Designing a nanobody against a DUF4290 domain-containing protein

How does a binder cover nonpolar side chains while satisfying the acidic groups beside them? That is the problem posed by this helix-and-loop site on a DUF4290 domain-containing protein from the Bacteroidota/Chlorobiota group.

Target: MRYDSTMVDRQVGRNAELFAQSVAELDSREDRYPYLRILISLIDQAHPEWRQAPKKVERIADLAHELSGGQLDTEEVEQVVRVRDKEKGYR

Starting nanobody: QVQLVESGGALVQPGGSLRLSCAASGFLISLKGIRWYRQAPGKEREWVAYINGVLNHISYEDSVKGRFTISRDDARNTVYLQMNSLKPEDTAVYYCAKGGRRRSASLIDSWGQGTQVTVSS

Predicted starting complex, target first:
């Protein structure tokens, strides 16, 4: 039986970084789009305090950029957030 | 310490098949993807195929779709490019590179020696 109680938190953080970096390797916006939708949902769940914060879209995009080691384009992620928000009726 | 070694290139007749290998060391192909490129005489190096490490996503340049298949063997840390229905236009030196940036060859800092594929009657 596994003993290390801190592995889960590190694994979740590392898995999100690995996911974001792998999405950045995809060649086209079309290929990246469904995975970016997953990534921004994960970021929303991790940062519920951003829902009412100014510049929510930019904050999400900046974190996705950082998680990917600078490889994901912030303007692309911002567009994905805006599309998702329109679908859900968010501003 | 990252190394990628291409092998398997040969002279084949039109319509023939070859399998190229890309043996990687210094990183795991199950975590980082691999891109194949080729350079024909007098032409720029162009992207051919890609396999993502984590997402198991695969993509191909349009002119090779249906004829080329990329695959991997995680135990050997090796990526393969199966090339079928070869045409003279496929004649080139073939290279592999570690993923992590966009597909543009101009963003790759260093290349291996590559492996020569010649399709000729």
């Amino acid at each position: 039986m596994r003993y290390d109680s801190t592995m889960v938190d590190r694994q979740v953080g590392r898995n999100a970084e690995l996911f974001a970096q792998s999405v950045a390797e995809l060649d086209s916006r079309e290929d990246r789009y469904p995975y970016l939708r997953i990534l921004i949902s994960l970021i929303d769940q991790a940062h519920p305090e951003w829902r009412q914060a100014p510049k929510k879209v930019e904050r999400i995009a900046d974190l996705a950029h950082e998680l990917s080691g600078g490889q994901l384009d912030t303007e692309e992620v911002e567009q994905v957030v805006r599309v998702r928000d329109k679908e859900k009726g968010y501003r | 310490q990252v190394q990628l070694v291409e092998s398997g290139g040969a002279l084949v007749q039109p319509g023939g098949s070859l399998r190229l290998s890309c043996a990687a060391s210094g990183f795991l192909i199950s975590l980082k993807g691999i891109r194949w490129y080729r350079q024909a005489p007098g032409k720029e190096r162009e992207w051919v195929a890609y396999i993502n490490g984590v997402l198991n996503h695969i993509s191909y340049e349009d002119s090779v779709k249906g004829r080329f298949t990329i695959s991997r063997d995680d135990a050997r840390n090796t990526v393969y490019l199966q090339m079928n229905s070869l045409k003279p236009e496929d004649t080139a030196v073939y290279y592999c590179a570690k993923g992590g940036r966009r597909r543009s060859a101009s963003l790759i800092d260093s290349w291996g020696q590559g492996t020569q594929v010649t399709v000729s009657s």

No binder here has been made or tested; all structures and binding effects are predictions. Numbering is sequential along each chain. Each candidate mutates the reference, the best nanobody so far, and residues are the binder's unless marked as the target's.

Candidate 1. In CDR1, p.Lys32Pro replaces a lysine grazing target Gln21 and Glu25; in CDR3, p.Asp109Ser alters a noncontacting residue. Would you keep this variant or drop it? Prediction: Either way; binding hardly shifts, so the reference stays. Neither new residue makes steady contact, though Asn52 rearranges its hydrogen bonds, perhaps compensating.

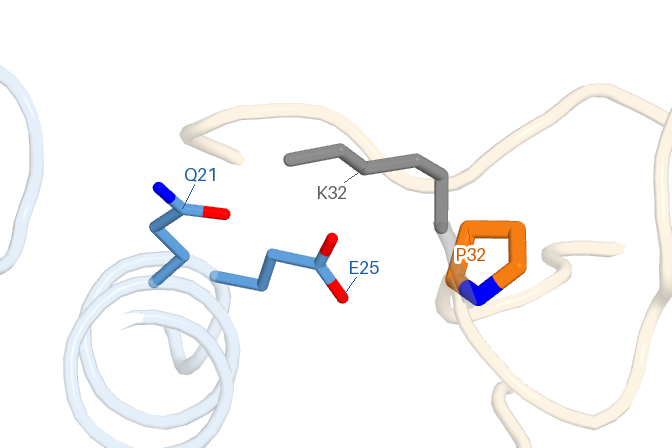
Mutation p.Lys32Pro near target Gln21 and Glu25, with the old side chain gray, the new orange and target residues blue. Only one of the repeated predictions is pictured each time, with dashes for its possible hydrogen bonds; the discussion ignores those that don't recur across predictions.

Candidate 2. Mutation p.His57Phe replaces a CDR2 histidine resting against target Leu26 and Asp31. True or false: this variant binds less tightly than the reference. Prediction: False; it binds more tightly and becomes the reference. Phenylalanine keeps the same partners, and its nonpolar ring probably suits the leucine better.

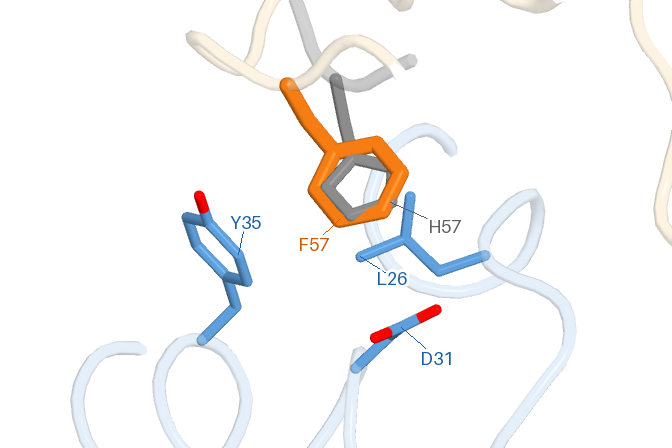
Mutation p.His57Phe with target Leu26, Asp31 and Tyr35.

Candidate 3. In CDR2, p.Asn56Asp alters a residue skimming target Tyr35, and p.Phe57His the ring on target Leu26 and Asp31. CDR3 takes p.Gly100Pro, beside target Glu25, and the noncontacting p.Leu107Gly. Is this an improvement? Prediction: No, a step backward. His57 keeps both partners and Pro100 has none. The more polar ring plausibly contributes.

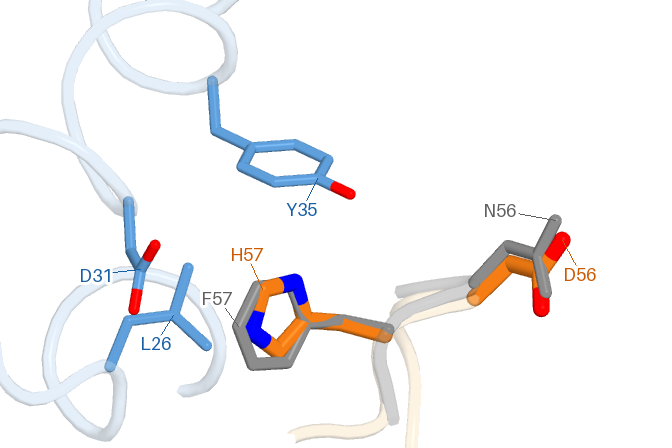
Mutations p.Phe57His and p.Asn56Asp with target Leu26, Asp31 and Tyr35.

Candidate 4. Val54 in CDR2 lies against target Ser22. What's the binding verdict on p.Val54His? Prediction: Unfavorable, with much weaker binding. No reliable binding arrangement emerges; histidine may be too large or polar so near the helix.

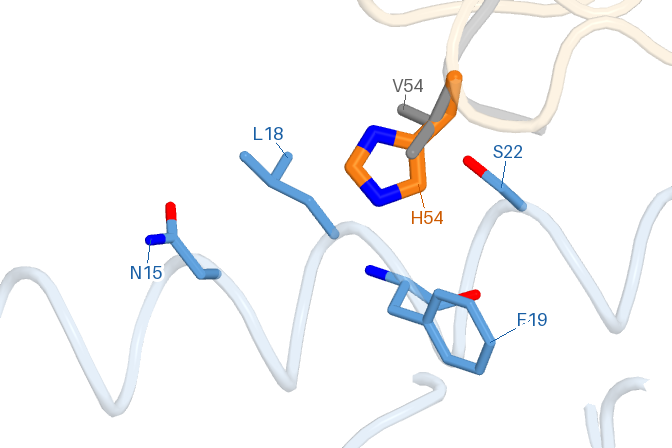
Mutation p.Val54His, overlaid on the earlier pose, with target Leu18, Phe19 and Ser22.

Candidate 5. Leu55 in CDR2 nestles among target Phe19, Ser22, Val23, Leu26 and Tyr35. Does p.Leu55Trp make a stronger binder or a weaker one? Prediction: A far weaker one. The nanobody cannot be placed with confidence, suggesting that tryptophan overfills this largely hydrophobic patch.

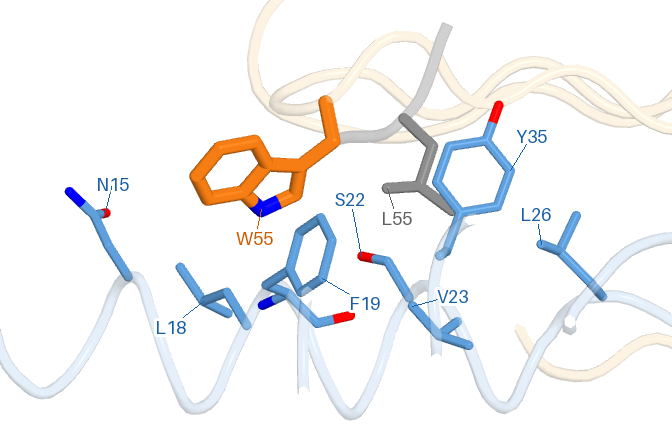
Mutation p.Leu55Trp with target Phe19, Val23, Leu26 and Tyr35.

Candidate 6. Mutation p.Lys32Leu removes CDR1's hydrogen bond to target Gln21, and p.Arg102His replaces a CDR3 arginine grazing target Asp27. Keep the pair or drop it? Prediction: Drop it; binding suffers. Leu32 only brushes target Glu25, and His102 target Asp27. Losing the bond and two positive charges near acids may explain this.

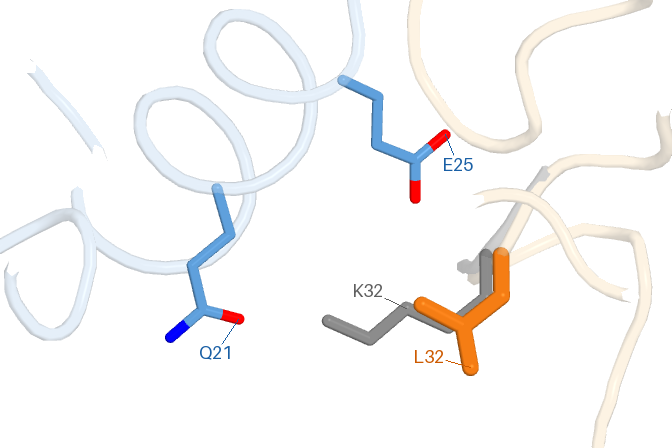
Mutation p.Lys32Leu with target Gln21 and Glu25.

Candidate 7. Mutation p.Arg35Lys alters CDR1's links to target Asp27 and the Glu25 backbone. In CDR2, p.Asn52Gln alters the partner of target Ser22's backbone, while p.Leu55Tyr and p.Phe57Leu change the packing around target Leu26. True or false: binding weakens. Prediction: True, greatly. No convincing complex forms, perhaps because several close fits are disturbed together.

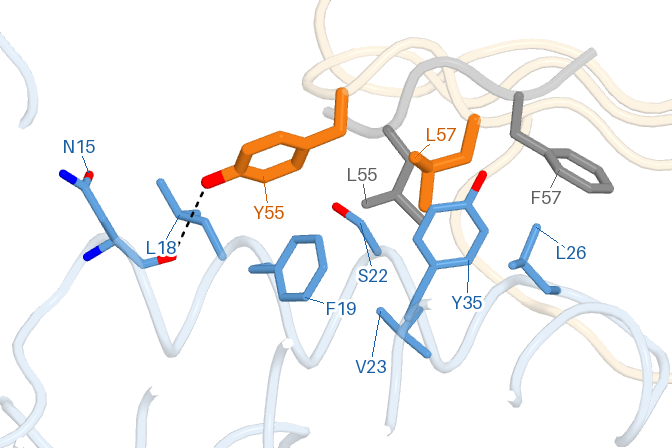
Mutations p.Leu55Tyr and p.Phe57Leu with target Phe19, Leu26 and Tyr35.

Candidate 8. Here p.Asn52Lys replaces that same CDR2 asparagine. In CDR3, p.Gly100Arg and p.Arg102Tyr alter light contacts with target Glu25 and Asp27 respectively, and p.Arg103His replaces an arginine salt-bridged to the latter. Is this an improvement? Prediction: No, a large step backward. The nanobody finds no dependable position. Losing the bridge may matter, but no mutation is isolated.

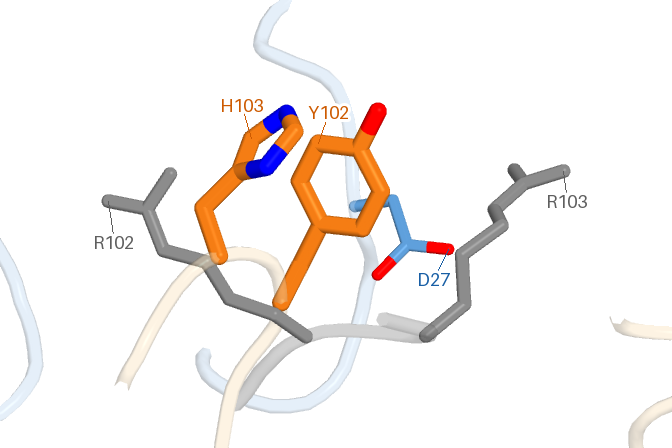
Mutations p.Arg102Tyr and p.Arg103His, overlaid on the earlier pose, with target Asp27.

Candidate 9. Ala105 in CDR3 makes no lasting target contact. What's the verdict on p.Ala105Pro? Prediction: Indifferent, with no real change in binding; the reference stays. Proline is equally unengaged, and Lys32 loses its hydrogen bond to target Gln21, suggesting that bond is dispensable.

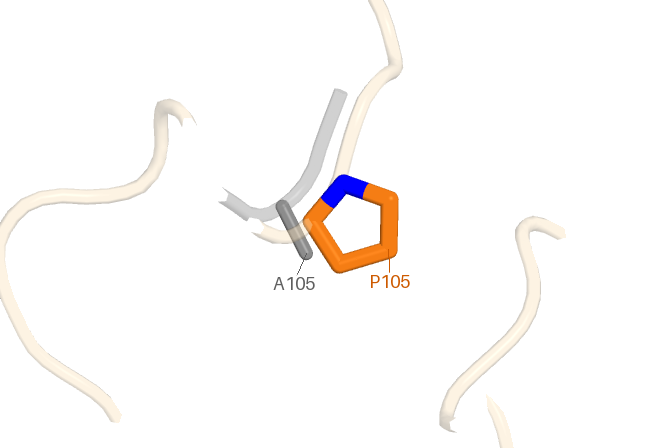
Mutation p.Ala105Pro, with no target residue close enough to draw.

Candidate 10. Gly53 in CDR2 has no steady target partner. Does p.Gly53Leu make a stronger binder or a weaker one? Prediction: Neither; it binds equivalently and is set aside. Leucine finds no partner either. Phe57 reaches target Tyr35 and hydrogen bonds shuffle, apparently without net benefit.

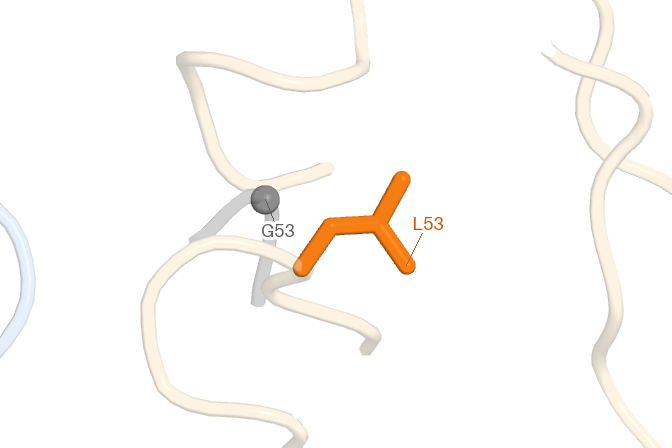
Mutation p.Gly53Leu, with no target residue within drawing range.

Candidate 11. Mutations p.Ile29Gly in CDR1 and p.Ala105Pro in CDR3, both at noncontacting positions, join p.Lys32Leu and p.Arg102His, whose old residues bond to target Gln21 and graze target Asp27. Keep or drop? Prediction: Keep; binding improves, and all four enter the reference. Leu32 rests on target Gln21, Phe57 reaches target Tyr35, and Asn52 bonds to target Ser22's side chain instead of its backbone. Given the loss in candidate 6, Gly29, Pro105 or both may help by reshaping the loops.

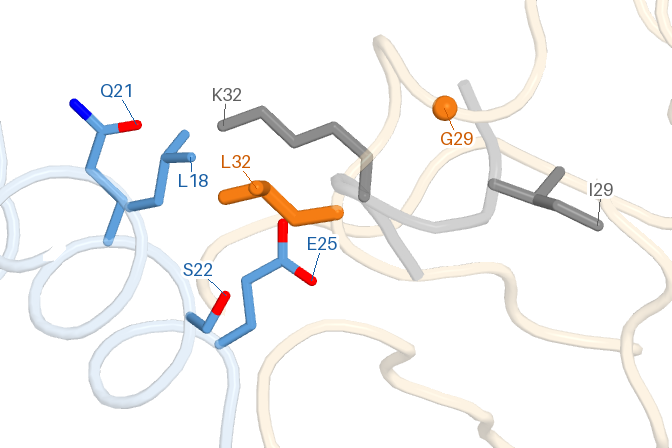
Mutations p.Lys32Leu and p.Ile29Gly with target Leu18, Gln21, Ser22 and Glu25.

Candidate 12. Mutation p.Leu32Lys changes the contact with target Gln21, p.Phe57His that with target Leu26, Asp31 and Tyr35, and p.His102Arg a faint one with target Asp27; p.Leu107Gly lies off the interface. True or false: binding weakens. Prediction: True, by a wide margin. Lys32 touches more residues, and His57 leaves target Asp31 but hydrogen-bonds to target Tyr35. These contacts do not readily explain the drop.

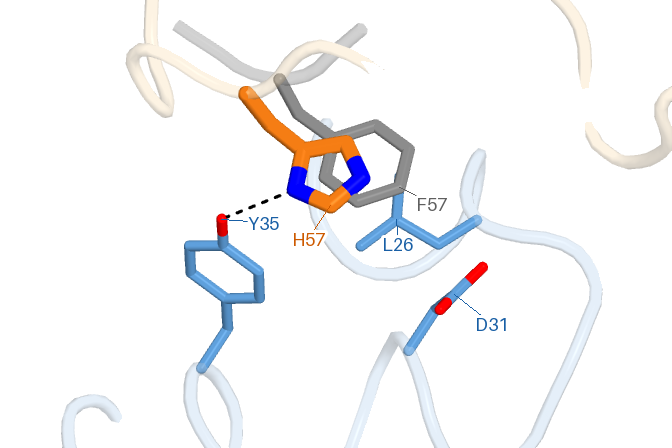
Mutation p.Phe57His with target Leu26, Asp31 and Tyr35.

Candidate 13. Mutation p.Leu32Pro replaces the leucine on target Gln21, and p.Phe57His the ring on target Leu26, Asp31 and Tyr35. Is this an improvement? Prediction: No, a major step backward. Pro32 disengages and His57 loses target Tyr35. Reduced packing probably outweighs Arg101's new hydrogen bond to target Gln71's backbone.

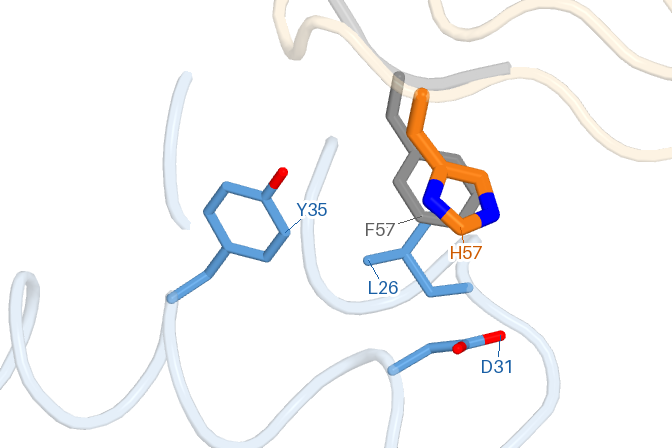
Mutation p.Phe57His beside target Leu26, Asp31 and Tyr35.

Candidate 14. Mutations p.Leu32Lys, p.Phe57His and p.His102Arg disturb the same contacts as in candidate 12, while p.Gly100Pro replaces a CDR3 glycine skimming target Glu25. What's the verdict? Prediction: Unfavorable, with far weaker binding. No trustworthy complex emerges. Every candidate restoring His57 fares worse, though always with accompanying mutations.

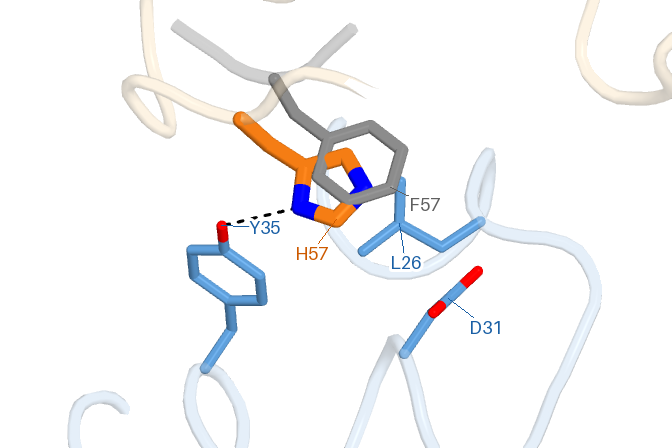
Mutation p.Phe57His near target Leu26, Asp31 and Tyr35.

Candidate 15. In CDR2, p.Asn52Ser shortens a side chain hydrogen-bonded to target Ser22, and p.Gly53Leu enlarges its noncontacting neighbor. A stronger binder or a weaker one? Prediction: A stronger one, and both mutations carry forward. Ser52 merely grazes target Ser22, Leu53 lacks a partner and Tyr50 leaves target Leu26, so contacts do not explain the gain. Leu53's earlier neutrality points to the serine or the combination.

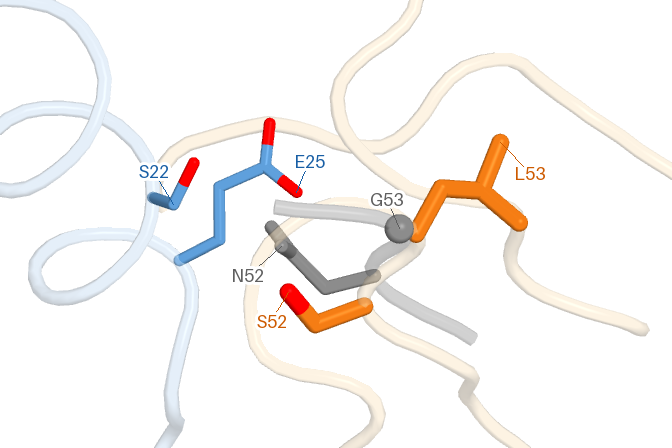
Mutations p.Asn52Ser and p.Gly53Leu with target Ser22 and Glu25.

Candidate 16. Mutation p.Phe27Tyr alters a noncontacting CDR1 residue, and p.Arg101Tyr a CDR3 arginine lying on target Gln71. Keep or drop? Prediction: Either way; binding holds level and the reference stays. Tyr101 covers target Ala24, Glu25 and Gln71, the extra packing perhaps offsetting the lost charge.

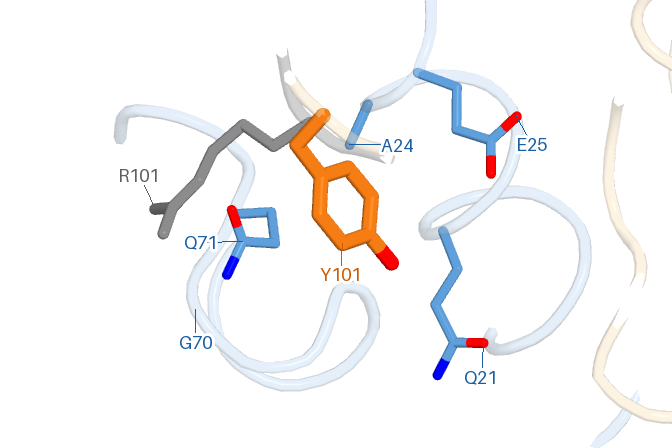
Mutation p.Arg101Tyr with target Ala24, Glu25 and Gln71.

Candidate 17. Mutation p.Gly33Asn adds a side chain where CDR1 brushes target Glu25, and p.Arg101His changes CDR3's contact with target Gln71. True or false: binding weakens. Prediction: True, sharply. Without a reliable structure, contacts cannot show why.

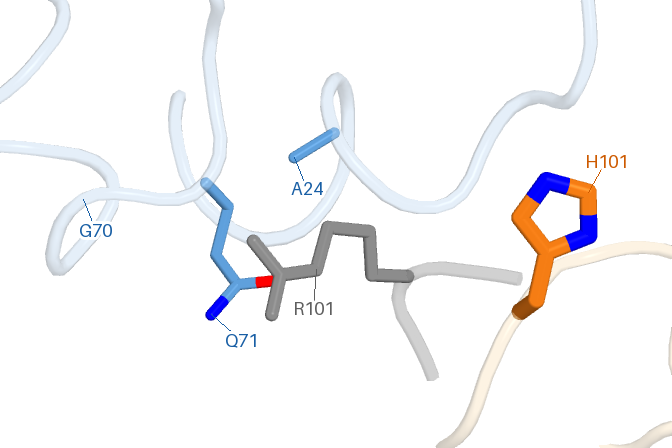
Mutation p.Arg101His, overlaid on the earlier pose, with target Ala24, Gly70 and Gln71.

Candidate 18. Is p.Gly33Asn alone, at that light contact with target Glu25, an improvement? Prediction: No, a step backward. Asn33 hydrogen-bonds to target Ser22 and Glu25, but Leu32 leaves target Gln21 and Arg35 loses its salt bridge to target Asp27. Despite gains at Tyr50 and Leu55, the added bulk seems to displace better contacts. His101 probably deepens the loss in candidate 17.

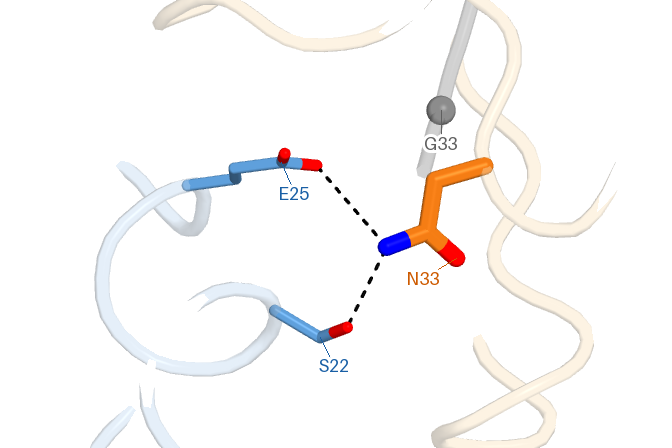
Mutation p.Gly33Asn with target Ser22 and Glu25.

The best design is candidate 15, carrying p.Ile29Gly, p.Lys32Leu, p.Asn52Ser, p.Gly53Leu, p.His57Phe, p.Arg102His and p.Ala105Pro. It is predicted to bind far better than the start, with moderate confidence in its interface.

Final nanobody: QVQLVESGGALVQPGGSLRLSCAASGFLGSLLGIRWYRQAPGKEREWVAYISLVLNFISYEDSVKGRFTISRDDARNTVYLQMNSLKPEDTAVYYCAKGGRHRSPSLIDSWGQGTQVTVSS

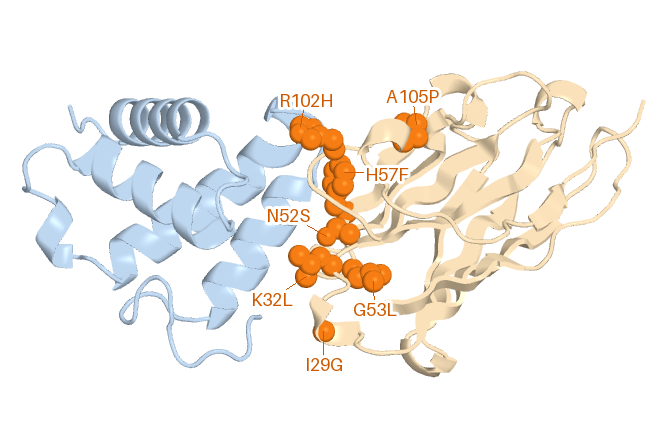
The final complex, with the target pale blue, the binder pale orange and side chains differing from the start as orange spheres.

What does this target want from a binder? The predictions favor a nonpolar CDR2 face: Val54 against target Leu18 and Ser22, Leu55 among target Phe19, Val23, Leu26 and Tyr35, and Phe57 over target Leu26. Beside it, Arg35 and Arg103 pair with target Asp27, and Tyr50 hydrogen-bonds to target Glu25, though none of these three is varied alone. Leu32 and Ser52 are favored in combination with their companion mutations. The predictions disfavor histidine at binder positions 54 and 57, tryptophan at 55 and asparagine in place of Gly33, even though that last change adds hydrogen bonds.